# Fitting an antibody to a clostridial DUF2442 protein

The surface our antibody covered ran from a patch of strands, across a loop bearing an aspartate, to a helical edge. It belonged to a DUF2442 domain-containing protein from Clostridia.

Our target: MIHMVPRPKEVKALEDYCLQVFFENGETKIYDMSALLEMPFYSKLKNKSLFNTVKVKDITLEWATGQDICPDELYNNSRSF

Our starting Fv: VH: QVQLVQSGAEVKKPGSSVKVSCKASGGTFSSLVISWVRQAPGQGLEWMGWIIARNGKTNYAQKFQGRVIITADESSNTAYMELNSLKSEDTAVYYCAKDRVVETVDGGLYYLFYFDIWGQGTMVTVSS VL: DIVLTQTPLSLPVSLGDQASISCRSSQSALDSYGRLQLHWYLQKPGQSPKLLIYKVFLLASGVPDRFSGSGSGTDFTLKISRVEAEDLGVYFCSQVNDNNLITFGAGTKLELK

Backbone model:
């Protein structure tokens, strides 16, 4: 049996580099992007205008500058609040 | 935008209690989390506890459990810290500080617990 | 319980020097929720503390870019590339555990030689 994490269906950028993520299974979770922002691949997203471009693409999220997040990282490191 | 203004300095006898106020303005009080932090003369910062204004939930540092009572009064936009059974070691400046809270799109609150706004401090002196 | 160890406790400098302040934690700053929970405050003489750096490396509003934060796991550093007079004071790190309890380091006093 292949175990797949729930897919995002909607995302909203919040303050402090947090994302509110609405998953297809009905869960709503908060993902804190801050840990990734130190990585060169994600560091442009410290710019709030760029951070706010996030949208759902296929099985994960994507920003206008081309970054995306591993689906397992997104779901498993998001928290209910 | 939120501002925190604390009550004035107090001089207390050992064994008594003190109640310090922290009035918030410039925001929605029920969306705030208020921490209390003290600093003895020449010493570092010591976190005492927080209160979630929306529901009155508190959490206290183990050192102060049983001696500290933190409350919030929405009608006056004021948080209070009461410290009982005072000792000379309790002589300190007592700060209130606003913890960072992120509002979700559905009006929920996500708490981050770092202090983005601080009150001016209240000196409490305990002397016999 | 988190233990934060700051070194040095006192750091004498001349204006224009680079300064480096260490904070070592008994527990990873990346909590079980994926949050970076290590922060830095500056308390200038006679003032309340003010947030300087949050989530290890993010500058608070109005903080000049001569300040930087770095580190991972349990070892964290605050650096000032060129110390100015307004930077003098006591620097505190703080960490938040999974139960939302806060710990402060003992502080590092940045002072003129």
């Amino acid at each position: 049996m292949i175990h797949m994490v729930p897919r995002p269906k909607e995302v909203k950028a919040l303050e402090d580099y947090c994302l509110q993520v609405f998953f297809e299974n009905g869960e709503t979770k908060i993902y804190d992007m801050s840990a990734l922002l130190e990585m060169p691949f994600y560091s442009k997203l410290k710019n709030k205008s760029l951070f706010n471009t996030v949208k759902v693409k296929d099985i994960t999220l994507e920003w206008a500058t081309g970054q995306d997040i591993c689906p397992d990282e997104l779901y498993n490191n998001s928290r209910s609040f | 935008q939120v501002q925190l203004v604390q009550s004035g300095a107090e001089v207390k006898k050992p064994g008594s209690s003190v109640k310090v106020s922290c009035k918030a303005s410039g925001g929605t009080f029920s969306s705030l989390v208020i921490s209390w932090v003290r600093q003895a003369p020449g010493q570092g910062l010591e976190w005492m506890g927080w209160i979630i204004a929306r529901n009155g939930k508190t959490n206290y540092a183990q050192k102060f459990q049983g001696r500290v009572i933190i409350t919030a009064d929405e009608s006056s936009n004021t948080a209070y810290m009461e410290l009982n059974s005072l000792k000379s070691e309790d002589t300190a400046v007592y700060y209130c500080a606003k913890d960072r809270v992120v509002e979700t799109v559905d009006g929920g609150l996500y708490y981050l617990f770092y202090f983005d706004i601080w009150g001016q401090g209240t000196m409490v002196t305990v002397s016999s | 319980d988190i233990v934060l160890t700051q070194t040095p406790l006192s750091l004498p400098v001349s204006l224009g020097d680079q300064a480096s302040i260490s904070c070592r934690s008994s527990q990873s700053a990346l909590d079980s929720y994926g949050r970076l929970q290590l922060h830095w405050y500056l308390q200038k003489p006679g003032q309340s503390p003010k947030l300087l750096i949050y989530k290890v490396f993010l500058l608070a509003s109005g903080v000049p870019d001569r300040f930087s934060g770095s580190g991972s796991g349990t070892d964290f550093t605050l650096k000032i590339s060129r110390v100015e007079a307004e930077d003098l004071g006591v620097y505190f790190c703080s960490q938040v555990n999974d139960n939302n309890l806060i710990t402060f380091g003992a502080g590092t006093k940045l002072e003129l030689k």

The heavy chain (HC) laid CDR-H3 over the strands, the light chain (LC) covered the helical edge, and both met at the loop. Binder residues carry HC or LC, and numbering is sequential along each chain. Every complex was modeled and every outcome predicted, with nothing measured.

## HC arginine 100 to histidine, HC threonine 104 to phenylalanine, LC leucine 58 to phenylalanine

This form was predicted to grip far less tightly than the start, our working design. HC Arg100 had formed a salt bridge with target Asp16, HC Thr104 had rested against Gln20 and Phe81, and LC Leu58 against Tyr17. No reliable pose emerged, so lost charge and added bulk were only suspects.

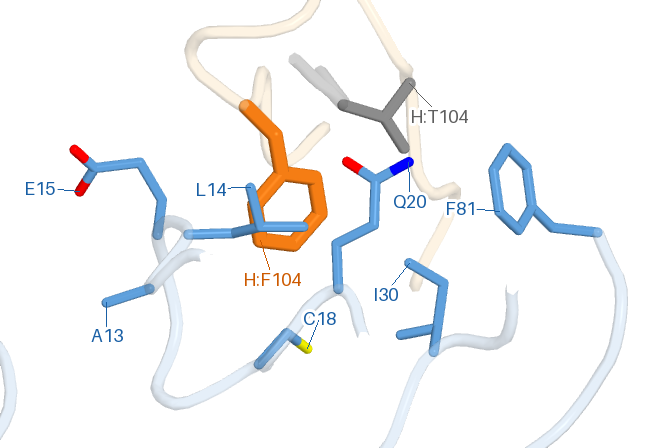
HC threonine 104 (gray) to phenylalanine (orange), overlaid on the earlier pose, with target residues including Gln20 and Phe81 (blue). Only one of the repeated predictions is pictured each time, with dashes for its possible hydrogen bonds; the text counts only contacts that most of the models share.

## HC arginine 100 to alanine, HC threonine 104 to tyrosine, LC tyrosine 33 to serine

With these swaps, predicted affinity fell sharply, and the pose was uncertain. Alanine could not bridge to target Asp16, and serine lacked the CDR-L1 ring that had leaned on target Arg79.

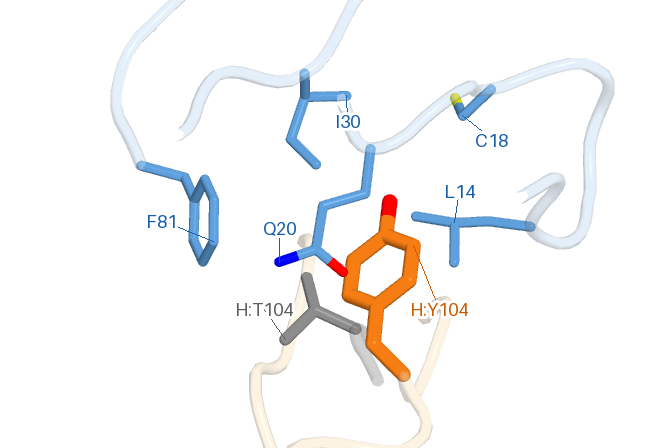
HC threonine 104 to tyrosine, overlaid on the earlier pose near target Gln20 and Phe81.

## HC threonine 104 to arginine, HC tyrosine 114 to proline, LC tyrosine 54 to asparagine

So altered, the binder had a much looser modeled grip and no dependable pose. Proline removed the hydrogen bond from HC Tyr114 to target Asp16, which framework LC Tyr54 had merely grazed. Enlarging HC Thr104 had again accompanied a loss, though never alone.

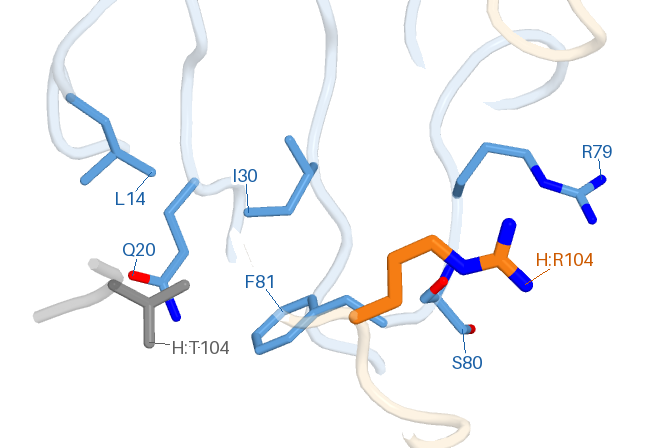
HC threonine 104 to arginine, overlaid on the earlier pose near target Gln20, Arg79 and Phe81.

## HC arginine 100 to lysine, HC valine 102 to isoleucine, HC tyrosine 110 to leucine

This mutant's predicted affinity decreased. HC Lys100 bridged to target Glu15 instead of Asp16, and HC Ile102 added target Cys18. But HC Leu110 only skimmed target Cys18 and Ile30, where tyrosine had packed, suggesting the ring was missed.

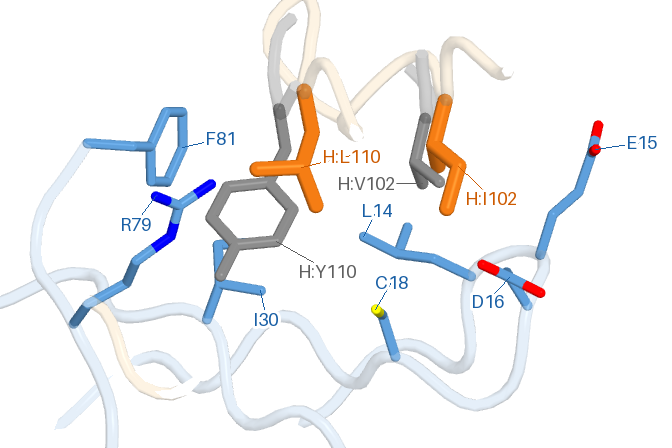
HC valine 102 to isoleucine and tyrosine 110 to leucine, near target Leu14, Cys18 and Ile30.

## HC aspartate 106 to asparagine, HC leucine 112 to lysine, HC tyrosine 114 to asparagine

What these swaps did to computed binding was weaken it greatly. HC Asp106 had been marginal, whereas HC Leu112 and HC Tyr114 had both held target Asp16. Disturbing that pair perhaps mattered, but no trustworthy pose could confirm it.

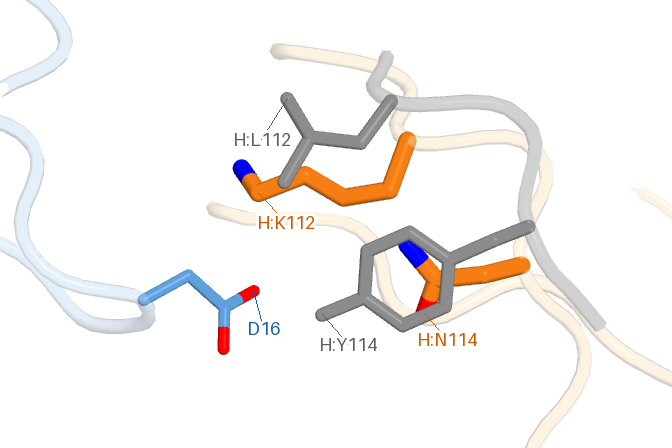
HC leucine 112 to lysine and tyrosine 114 to asparagine, beside target Asp16.

## LC tyrosine 33 to phenylalanine, LC tyrosine 54 to phenylalanine

This form was predicted to grip about as tightly, and was not kept. LC Phe33 still lay against target Arg79, while LC Phe54 lost its faint contacts. Both hydroxyls seemed dispensable.

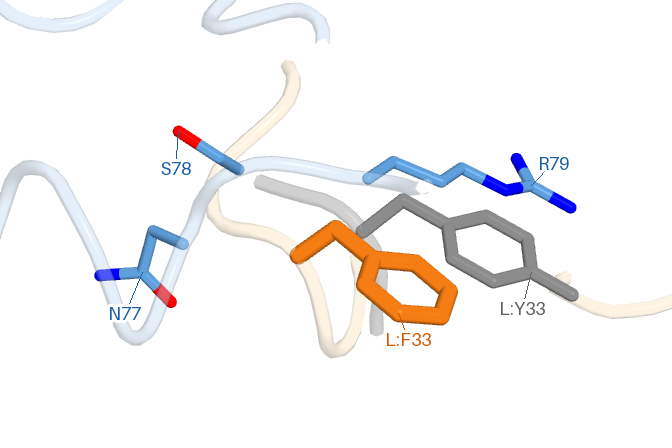
LC tyrosine 33 to phenylalanine, beside target Asn77, Ser78 and Arg79.

## HC tyrosine 114 to histidine, LC tyrosine 54 to lysine

As a result of this pair, expected affinity dropped steeply, without a convincing pose. Both tyrosines had bordered target Asp16. The shorter histidine may have missed the hydrogen bond, and offering a positive lysine brought no rescue.

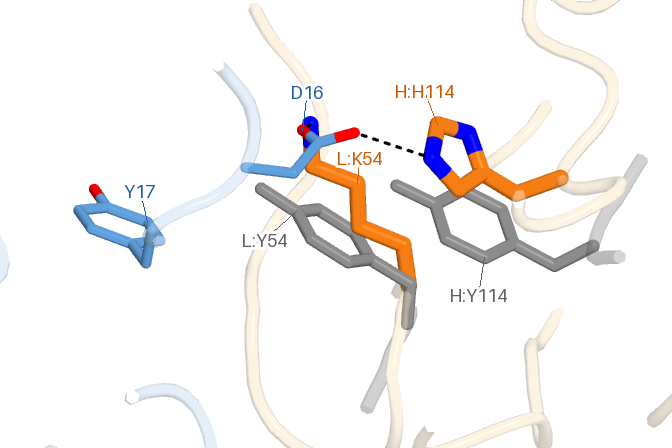
HC tyrosine 114 to histidine and LC tyrosine 54 to lysine, near target Asp16 and Tyr17.

## HC leucine 32 to tyrosine, HC valine 102 to isoleucine, HC aspartate 106 to threonine

These alterations left the modeled grip about as it was, so the working design stayed. The pose shifted: HC Arg100 lost its bridge to target Asp16, while HC Tyr110 gained a hydrogen bond there, perhaps compensating. HC Ile102 and HC Thr106 only brushed the target, and HC Tyr32, in CDR-H1, made no lasting contact.

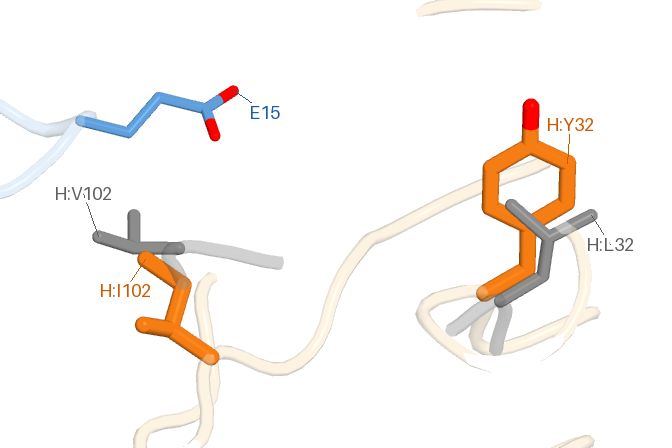
HC valine 102 to isoleucine and leucine 32 to tyrosine, with target Glu15 and the old binder overlaid on the new pose.

## HC valine 105 to leucine, HC tyrosine 110 to tryptophan

This mutant's predicted affinity plunged. HC Val105 had fitted against target Lys12 and Phe22, and HC Tyr110 against Cys18 and Ile30. Larger side chains may have crowded these strands, although the pose remained unresolved.

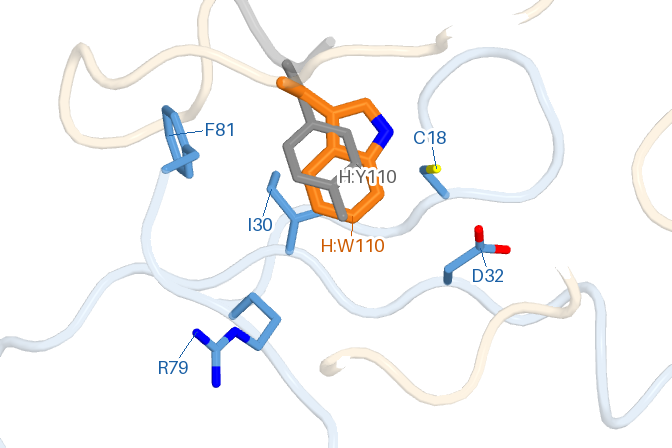
HC tyrosine 110 to tryptophan, overlaid on the earlier pose near target Cys18 and Ile30.

## LC arginine 35 to isoleucine, LC phenylalanine 57 to tryptophan

What this pair did to predicted binding was strengthen it greatly, giving a new working design. In CDR-L1, LC Ile35 still touched target Asp32, so a positive charge seemed unnecessary there. In CDR-L2, LC Trp57 covered target Ala35 and Glu38, where phenylalanine had met Leu37, Glu38 and Lys46. HC Tyr110 also gained hydrogen bonds to target Asp32 and Arg79, so some benefit may have been indirect.

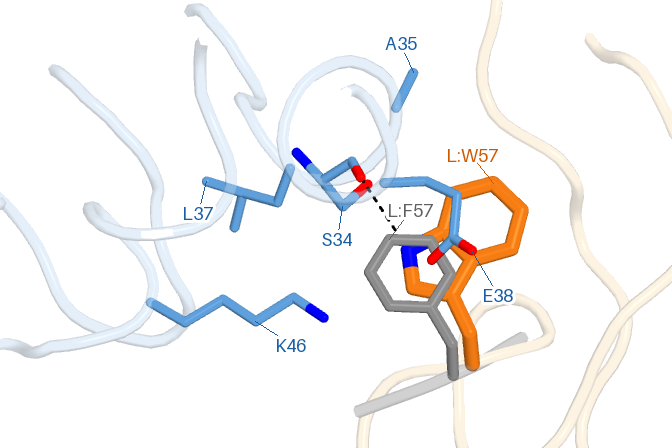
LC phenylalanine 57 to tryptophan, near target Ala35, Leu37, Glu38 and Lys46.

## HC valine 105 to tyrosine, LC tyrosine 33 to aspartate

This form was predicted to grip far less tightly than the new working design. HC Tyr105 kept valine's contacts. LC Asp33 gained a salt bridge to target Arg79 but left Asn77 and Ser78, and HC Tyr110 lost its new hydrogen bonds. Pairing charges apparently could not repay those losses.

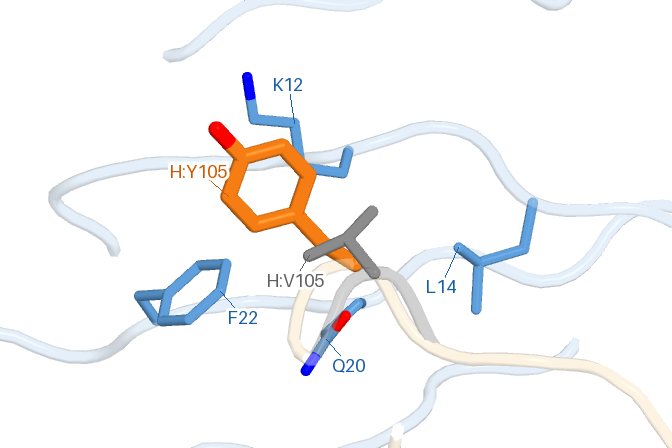
HC valine 105 to tyrosine, near target Lys12, Gln20 and Phe22.

## HC phenylalanine 115 to isoleucine, LC tyrosine 33 to phenylalanine, LC tyrosine 54 to phenylalanine

As a result of these swaps, computed affinity increased, and all were carried forward. LC Phe33 preserved tyrosine's contacts, LC Phe54 settled against target Asp16, and LC Leu58 reached target Leu37. The LC pair had earlier been neutral, so the changed background or HC Ile115, which had no steady target contact, may have contributed.

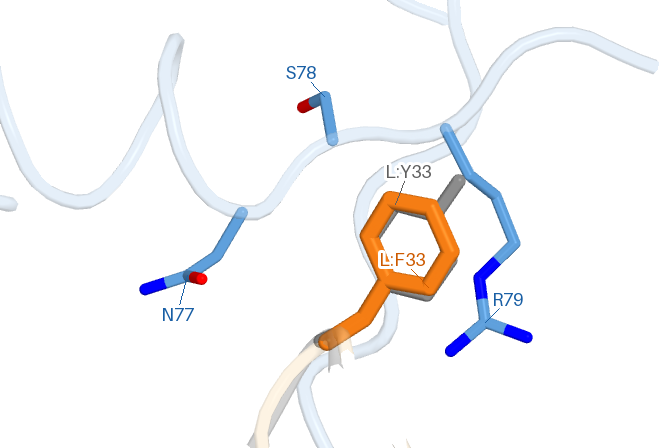
LC tyrosine 33 to phenylalanine, alongside target Asn77, Ser78 and Arg79.

## HC valine 102 to isoleucine, LC phenylalanine 33 to arginine, LC tryptophan 57 to phenylalanine

The binder's modeled grip was loosened by these changes. HC Ile102 traded target Glu15 for Cys18. LC Arg33 approached target Arg79, plausibly repelling it, and LC Phe57 gave up target Ala35 and the hydrogen bond tryptophan by then made to the Ser34 backbone.

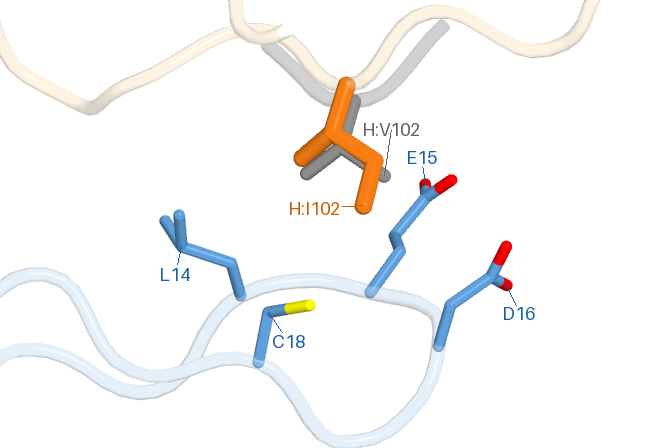
HC valine 102 to isoleucine, near target Leu14, Glu15, Asp16 and Cys18.

## HC arginine 100 to leucine, HC glutamate 103 to leucine, HC tyrosine 110 to threonine

This mutant's expected affinity fell heavily, leaving no credible pose. HC Glu103 had hardly met the target. However, HC Leu100 could not replace arginine's bridges to target Glu15 and Asp16, and threonine was probably too small to span target Ile30, Arg79 and Phe81.

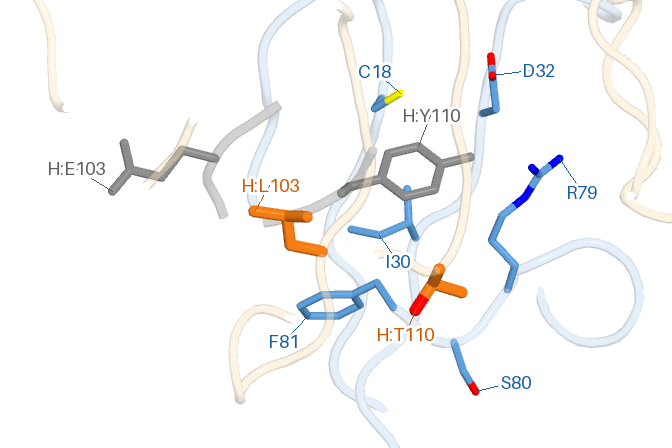
HC tyrosine 110 to threonine and glutamate 103 to leucine, overlaid on the earlier pose with target Ile30, Arg79 and Phe81.

## HC arginine 100 to lysine, HC valine 102 to isoleucine, HC phenylalanine 113 to tryptophan

What these swaps did to predicted binding was strengthen it, and all joined the working design. HC Lys100 kept arginine's bridges and nestled against target Glu15, HC Ile102 exchanged target Asp16 for Cys18, and HC Trp113 made no stable contact. The first two swaps had earlier lost ground alongside HC Leu110. Keeping tyrosine there perhaps mattered, though other positions also differed.

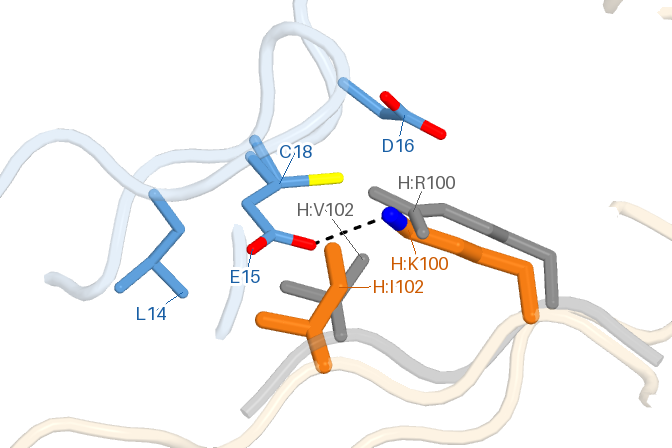
HC valine 102 to isoleucine and arginine 100 to lysine, near target Glu15, Asp16 and Cys18.

## LC phenylalanine 54 to tyrosine, LC tryptophan 57 to phenylalanine, LC asparagine 100 to glycine

This form was predicted to grip far less tightly. LC Tyr54 let go of target Tyr17, and LC Phe57 again lost target Ser34 and Ala35. LC position 100, in CDR-L3, had no regular contact either way, so contacts could not explain any role it played.

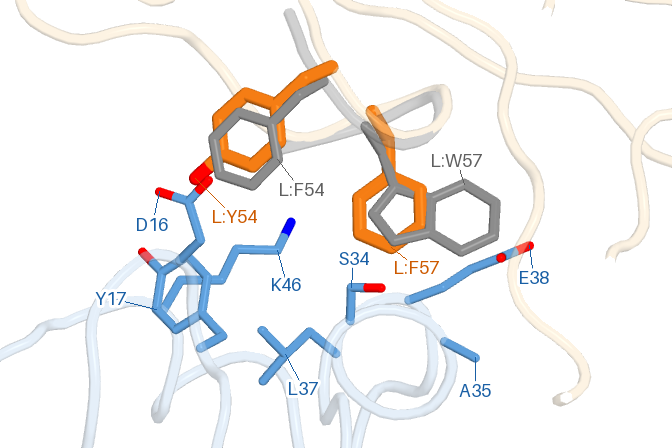
LC tryptophan 57 to phenylalanine and phenylalanine 54 to tyrosine, near target Tyr17, Ser34 and Glu38.

## What this target asked of a binder

The best design carried HC Lys100, Ile102, Trp113 and Ile115, with LC Phe33, Ile35, Phe54 and Trp57. It was predicted to bind far better than the start, through a confidently modeled interface.

Its sequence: VH: QVQLVQSGAEVKKPGSSVKVSCKASGGTFSSLVISWVRQAPGQGLEWMGWIIARNGKTNYAQKFQGRVIITADESSNTAYMELNSLKSEDTAVYYCAKDKVIETVDGGLYYLWYIDIWGQGTMVTVSS VL: DIVLTQTPLSLPVSLGDQASISCRSSQSALDSFGILQLHWYLQKPGQSPKLLIFKVWLLASGVPDRFSGSGSGTDFTLKISRVEAEDLGVYFCSQVNDNNLITFGAGTKLELK

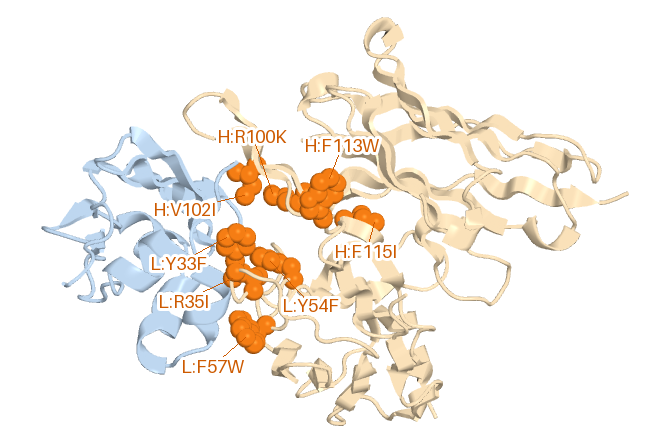
The final complex, with target pale blue, binder pale orange and changed side chains as orange spheres.

Because swaps came in groups, lessons about single positions remained inferences. At target Glu15 and Asp16, the predictions favored a positive side chain at HC 100 and a hydrogen-bonding tyrosine at HC 114. Over the strands, they favored compact branched residues at HC 102, 104 and 105, with HC Tyr110 reaching from target Ile30 to Arg79.

They also favored a ring at LC 33 against target Arg79, LC Phe54 against Asp16 and Tyr17, LC Ile35 and LC Lys55 at Asp32, and LC Trp57 on the helix, where its indole could both pack and donate a hydrogen bond.

They disfavored combinations that removed the charge at HC 100, enlarged HC 104 or 105, replaced HC Tyr110 or HC Tyr114, put either charge at LC 33, or shrank LC Trp57 back to phenylalanine.